Replacements in a minibinder against corrinoid adenosyltransferase

Target sequence: MLELSGTGDDGTTGLLGGGRAAKDNPRIEAFGTVDEASSALGLARALTKHARVSSICEELQRGLYAVGAELGTNPEAGKTFVTTGKAEVERLEHLIGELEGEVKMPDGFILPGTTPASGALDLARAITRRAERRCVTLERGGGLPNADIRRWLNRLSLLIFVLGRYEEGLAGRRAQPAKESRAQRSR

Starting binder sequence: MSRRERRLRLGRYFARVLIGEDSPLYREMREQAFEDVRDRGSDSEEEAELELAEYIVKLFRIIFFEL

A model of the two together, with the target as the first chain:
């Protein structure tokens, strides 16, 4: 365990490469939201009984920490940990394509919460969308030159949605439509 | 165990658990650590490994104790 020092009691947090930022800075909001998304995927990983879902969650959590490291680096330090690029976006696109071929996708809006694990995945999806909005804010203010982070987060939320449907299919369940619907949609 | 060895051990643990030793982030942090040590006039691999551990431990500390 690292030593705790009361660092941050003044409403600031440290940055990689040195220096500090206010905890309500848009950079720190984005970083904190990315961390929250990773934690939500961690909950899903703990709840699923399926190794493939667990393995994908772990990969995505590590990708979120890589985004977090980039967001958490002092832009004035002269060092960057830019590791989210086209290849990382393409990896998510590949996973989406694989899972879509194995899942009967709903043809309308759904109500999250069909299984414990898919409920956690749908929560993670929503948090990922908030992380993307925070990164857009940072990008428009000039604080995030790497647009592939936004692209990666955008793909991530779609992947998590598909992964939720995949998880439900393995459990023999189907997502409930968000609107009241005729039996022809669900049987 | 020395403070230095404890730091190295902790850094290796979080490299495996938090970010993955096969990850682009690990490789980038390692390259930066070796470059930093060389910029200070040293070719010591031991110093570079300690520098890498400090990066990884700092990331962990930020995520779990400061954000």
């Amino acid at each position: 365990m690292l030593e705790l020092s009361g660092t941050g009691d003044d409403g600031t947090t440290g940055l990689l490469g040195g220096g500090r930022a206010a905890k309500d800075n848009p950079r720190i909001e984005a970083f904190g939201t990315v961390d929250e998304a990773s934690s939500a995927l961690g909950l899903a990983r703990a709840l699923t009984k399926h190794a493939r879902v667990s393995s994908i969650c772990e990969e995505l959590q590590r990708g979120l920490y890589a985004v977090g490291a980039e967001l958490g680096t002092n832009p004035e330090a002269g060092k960057t940990f830019v590791t989210t690029g086209k290849a990382e976006v393409e990896r998510l696109e590949h996973l989406i394509g694989e899972l879509e071929g194995e899942v009967k996708m709903p043809d309308g809006f759904i109500l999250p919460g069909t299984t414990p694990a898919s409920g956690a995945l749908d929560l993670a999806r929503a948090i990922t969308r908030r992380a993307e909005r925070r990164c857009v804010t940072l990008e428009r203010g000039g604080g995030l030159p790497n647009a592939d982070i936004r692209r990666w987060l955008n793909r991530l939320s779609l992947l998590i949605f598909v992964l939720g449907r995949y998880e439900e299919g393995l459990a023999g369940r189907r997502a409930q439509p968000a609107k009241e619907s005729r039996a022809q949609r669900s049987r | 165990m020395s403070r230095r060895e404890r730091r190295l051990r902790l850094g290796r643990y979080f490299a495996r658990v938090l970010i993955g030793e096969d990850s682009p982030l690990y490789r980038e942090m390692r390259e930066q650590a070796f470059e930093d040590v060389r910029d200070r006039g040293s070719d010591s691999e031991e110093e570079a490994e300690l520098e890498l551990a400090e990066y990884i431990v700092k990331l962990f500390r930020i995520i779990f104790f400061e954000l």

Nothing was measured in a laboratory: every structure and effect described here is a computer prediction.

1. The binder replacements L18W and K58L were predicted to be severely damaging. L18 had rested against the target's Y65, and K58 against the target's L16, but the mutant could not be docked with confidence. Tryptophan may have been too bulky, or leucine a poor substitute for a charged side chain; the pair could not be separated. The starting design remained the incumbent, the best so far.

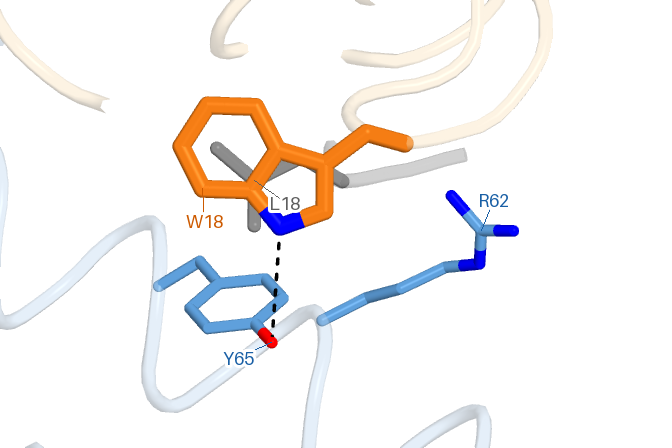
L18W near the target's R62 and Y65, with the old side chain in gray, the new one in orange and target residues in blue. Dashes in these pictures mark polar contacts in a single prediction; the discussion ignores those that don't recur across predictions.

2. The mutant carrying R16E, E28Q, F64L and F65W underperformed in silico and was dropped. Binder position 16 lost its backbone hydrogen bond to the target's R62, and the binder's I62 lost the target's L16. Q28 added a hydrogen bond to the backbone of target V82, while W65 lay against target L2 instead of M1. The new contacts apparently did not offset the losses.

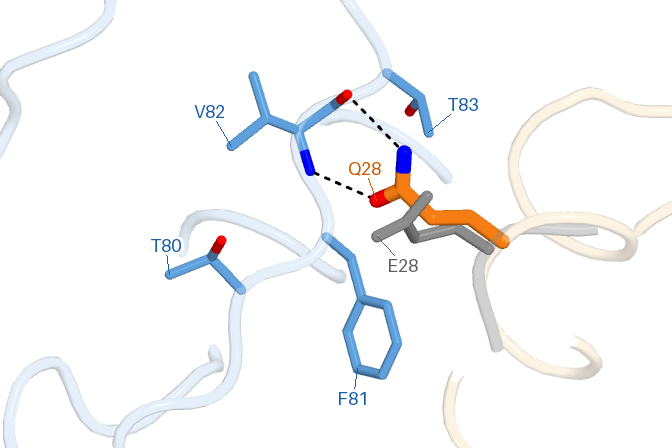
E28Q beside the target's T80, F81, V82 and T83.

3. L59S was predicted to be strongly deleterious. From the binder's third helix, leucine had reached the target's L16 and A69; with serine, no reliable binding mode emerged. A small polar side chain probably could not fill this hydrophobic spot, and L59 stayed.

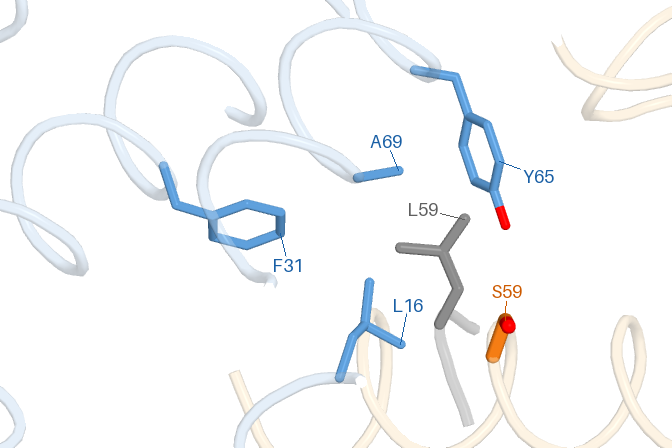
L59S among the target's L16, F31, Y65 and A69.

4. For I19N, L25G, Y55W and L67E together, the predicted effect was sharply negative, and the complex became uncertain. The binder's L25 had covered the target's A66, A69 and F81, Y55 had met F81, and L67 had met F31, while I19 only grazed R62. Removing one leucine side chain and swapping another for a charge plausibly cost hydrophobic contact, though no single replacement could be blamed. None was kept.

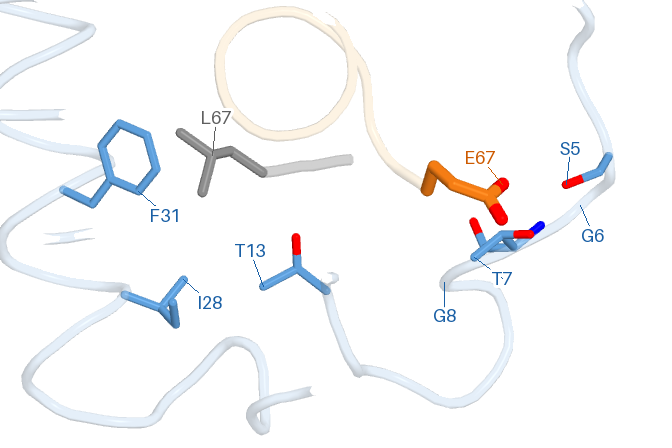
L67E, with the mutant laid onto the earlier design's pose, near the target's T7, T13, I28 and F31.

5. With L25E and L67M, the binder fell far below the incumbent in silico. No trustworthy arrangement was found, so the mutant was discarded. Methionine preserved the hydrophobic character facing the target's F31, which made glutamate the likelier culprit: a carboxylate is poorly suited to the nonpolar surface of target A66, A69 and F81.

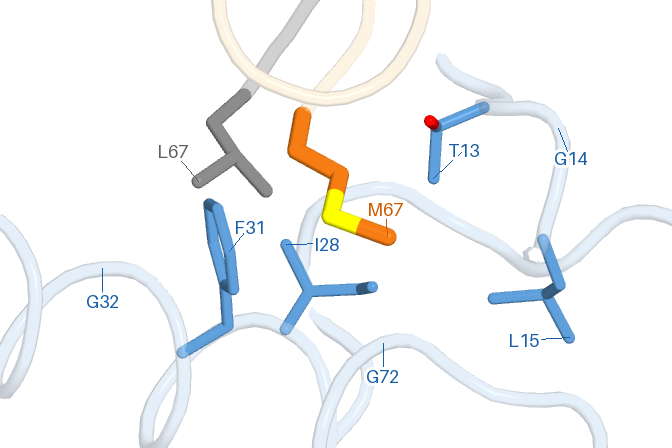
L67M near the target's L15, I28, F31 and G32.

6. I19M was predicted to be advantageous and became the incumbent. Like isoleucine, this methionine in the binder's first helix only brushed the target's R62. Elsewhere, the binder's F60 gained contact with target Y65, and its I62 lost target L16. The same shifts had appeared in the unsuccessful second mutant, so the contacts did not explain the gain.

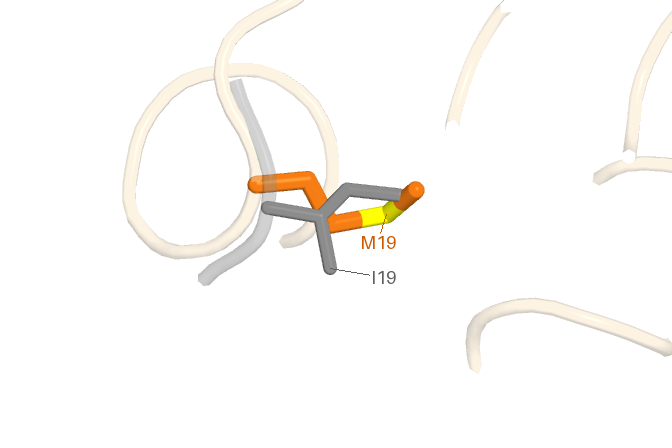
I19M, with no target residue close enough to be drawn.

7. The combination of E28A, D39E, L52A and K58E outperformed the incumbent in silico, and all four were carried forward. A28 largely withdrew from the target's F81 and T83, E58 still lay against target L16, and binder positions 39 and 52 had no consistent target contact before or after. The binder's Y55, E66 and L67 newly reached the target's K79, T13 and G32, respectively. A closer overall fit may have been responsible, but no replacement could be credited individually.

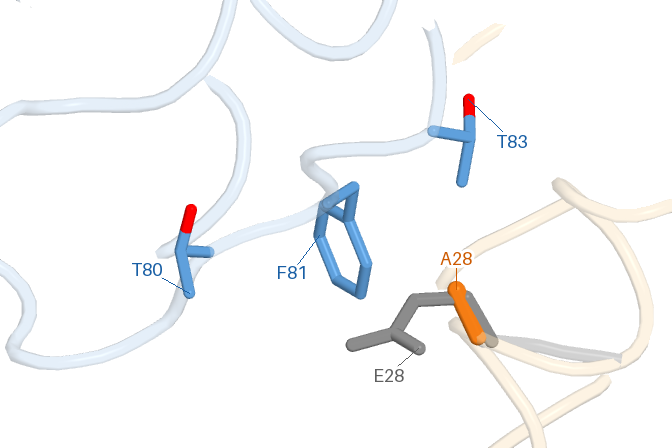
E28A beside the target's T80, F81 and T83.

8. V57I was predicted to be neutral. The binder's valine had only skimmed the target's M1, and isoleucine made no lasting contact. An extra carbon at the fringe of the interface seemed to matter little, and the incumbent was retained.

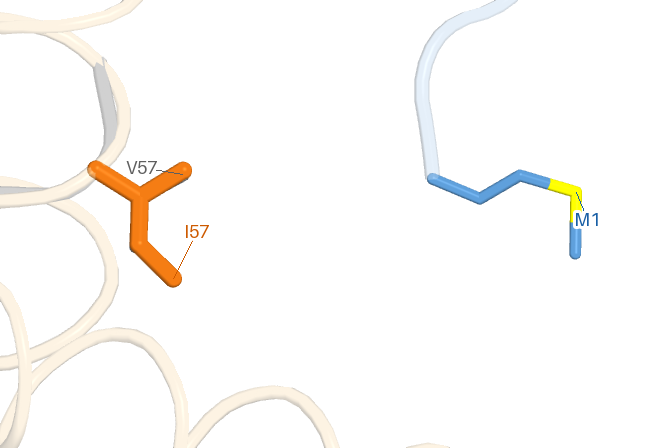
V57I near the target's M1.

9. Introducing F60L, I63T, F64L and E66R had a strongly negative predicted effect, leaving no dependable model of the complex. The binder's F60 and I63 had both pressed against target Y65, with I63 also on F31 and F64 scarcely involved. Its E66 had formed a salt bridge with target R20 and hydrogen bonds with G14 and K23. Arginine there could repel R20, while the smaller side chains would offer less hydrophobic surface. Either could have contributed, and the set was rejected.

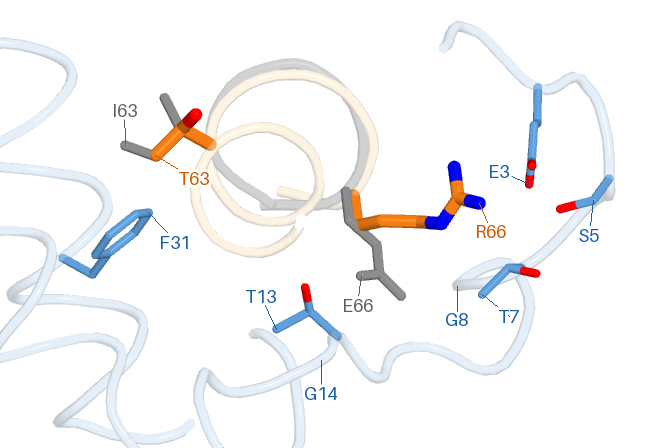
E66R and I63T near the target's T7, T13, G14 and F31.

10. L25A, D36E, Y55R and F65Q jointly underperformed by a wide margin in silico and were not adopted. A25 touched the target's A66 and T83 but no longer A69. E36 lost the salt bridge that aspartate had made with target K79, despite having the same charge. R55 gave up tyrosine's packing against K79 and F81, and the binder's P24 lost T83. A new hydrogen bond from Q65 to the backbone of target E3 apparently could not compensate.

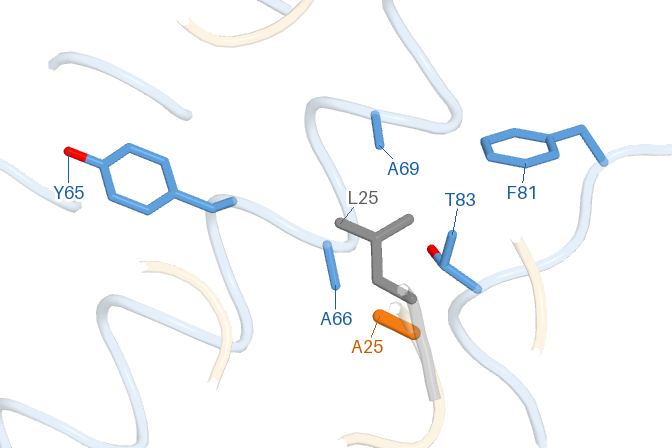
L25A among the target's Y65, A66, A69, F81 and T83.

11. P24F was predicted to be highly damaging, so proline stayed. In the binder's second helix, it had contacted the target's T83; phenylalanine also reached A66 and E88. However, the binder's L18 lost target Y65. The large ring may have shifted the binder, or proline may have helped shape the helix. More contact at one position did not mean a better interface.

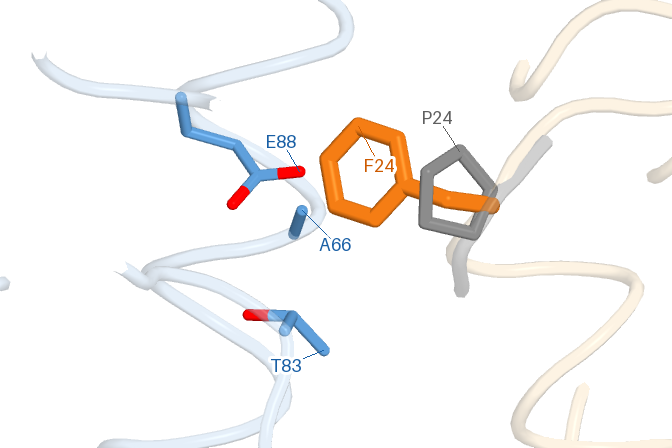
P24F near the target's A66, T83 and E88.

12. The predicted effect of L59Q was large and negative, and it was set aside. The binder's glutamine kept the contacts with target L16 and A69 and added a hydrogen bond to the backbone of target Y65. Burying a polar amide probably cost more than that bond returned. Together with the serine result, this suggested a need for hydrophobicity as well as reach.

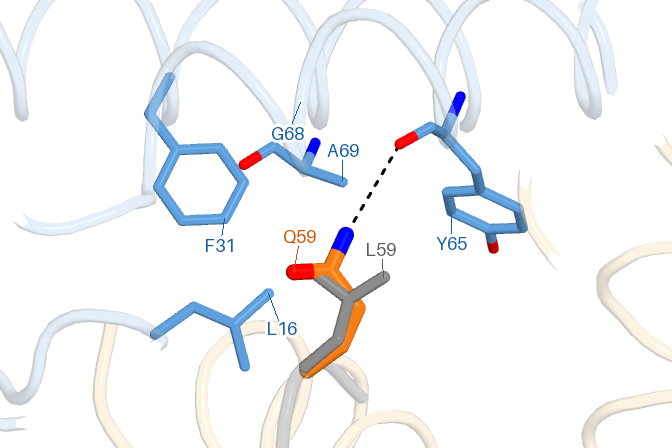
L59Q among the target's L16, F31, Y65, G68 and A69.

13. Y55Q with I62E was predicted to be very deleterious, and the mutant, which had no convincing placement on the target, was abandoned. The binder's Y55 had lain against target K79 and F81, and its I62 against G14, L15 and F31. Losing an aromatic ring and putting a charge into a nonpolar patch were both plausible causes.

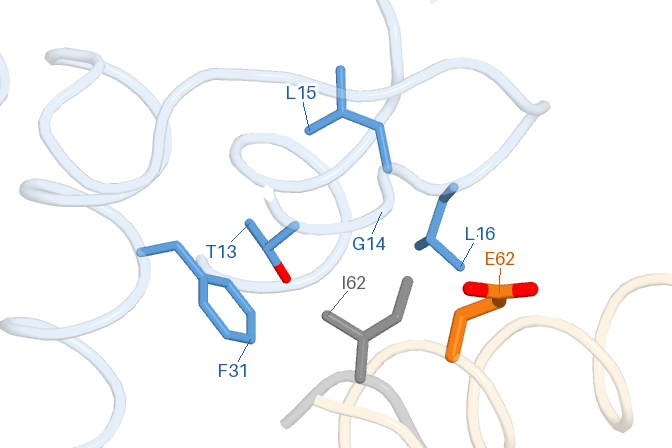
I62E near the target's G14, L15, L16 and F31.

14. L25P underperformed in silico, leaving the incumbent in place. Like alanine earlier, proline touched the target's A66 and T83 but missed A69. The binder's A28 gained target F81, and its Q32 formed a hydrogen bond to the backbone of target T80. Tested alone, this replacement supported the inference that position 25 needed leucine's hydrophobic reach, although proline may also have altered the helix.

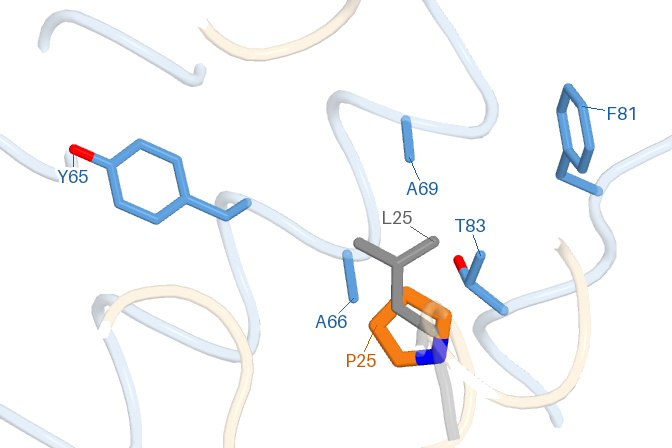
L25P among the target's Y65, A66, A69, F81 and T83.

15. Pairing V17N with E58L was predicted to do major damage, and neither was retained. N17 kept the backbone hydrogen bond to target R62 and L58 still met target L16, but the binder's Y55 lost target K79. These contacts did little to explain so large a drop. Leucine at 58 had also featured in the first mutant, making it a suspect, though it was never tested alone.

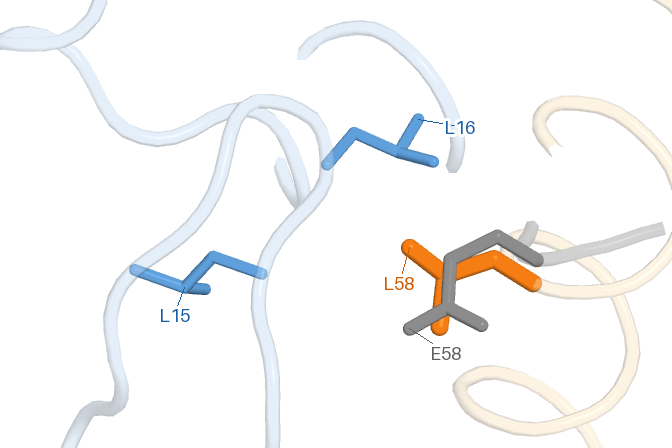
E58L beside the target's L15 and L16.

16. V17L with L18Y was predicted to be beneficial and produced a new incumbent. L17 preserved the backbone hydrogen bond to target R62, Y18 took over the packing against target Y65, and the binder's I63 gained target D35. Tyrosine may have suited its aromatic neighbor without tryptophan's bulk, and leucine generally favors helices more than valine does. Their contributions could not be separated.

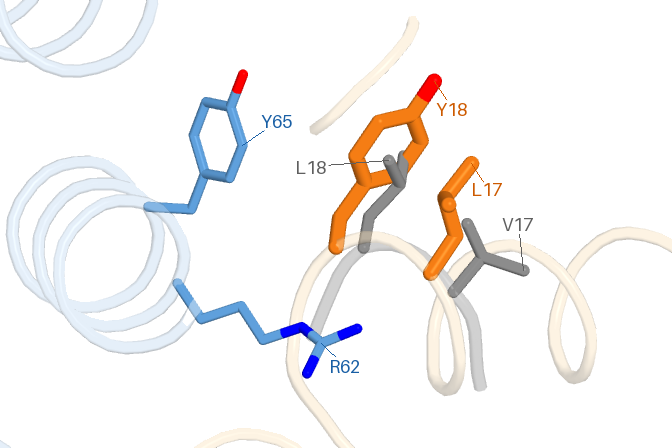
L18Y and V17L near the target's R62 and Y65.

The best design overall carried V17L, L18Y, I19M, E28A, D39E, L52A and K58E. It far outperformed the starting binder in silico, with a confidently predicted interface.

Final binder sequence: MSRRERRLRLGRYFARLYMGEDSPLYRAMREQAFEDVRERGSDSEEEAELEAAEYIVELFRIIFFEL

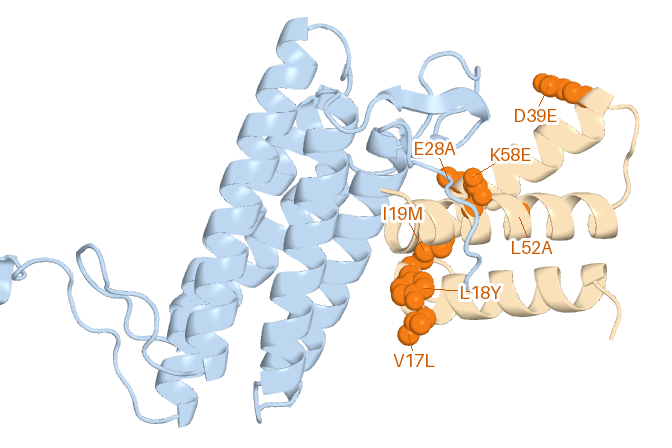
The whole final complex, with the target in pale blue, the binder in pale orange and side chains that differ from the start as orange spheres.

For this target, the predictions favored a hydrophobic center with polar contacts around it. The clearest preferences, each backed by a single replacement, were for leucine at binder position 59 against target L16 and A69, leucine at 25 against target A66 and A69, and proline at 24 against target T83. Methionine was preferred to isoleucine at 19, for reasons that remained unclear.

Combined replacements gave weaker support for aromatic binder residues at 18 and 60 against target Y65 and at 55 against K79 and F81, and for aliphatic ones at 62, 63 and 67 around target F31. The favored designs also kept binder D36 paired with target K79, binder E66 paired with target R20, and backbone hydrogen bonds to target R62.

The predictions argued against polar residues at binder position 59, shortening L25 and placing a bulky ring at 24. More tentatively, they disfavored charges on the nonpolar patches, charge reversal at 66 and leucine at 58. An added hydrogen bond did not rescue any mutant that gave up hydrophobic character or reach at 25 or 59.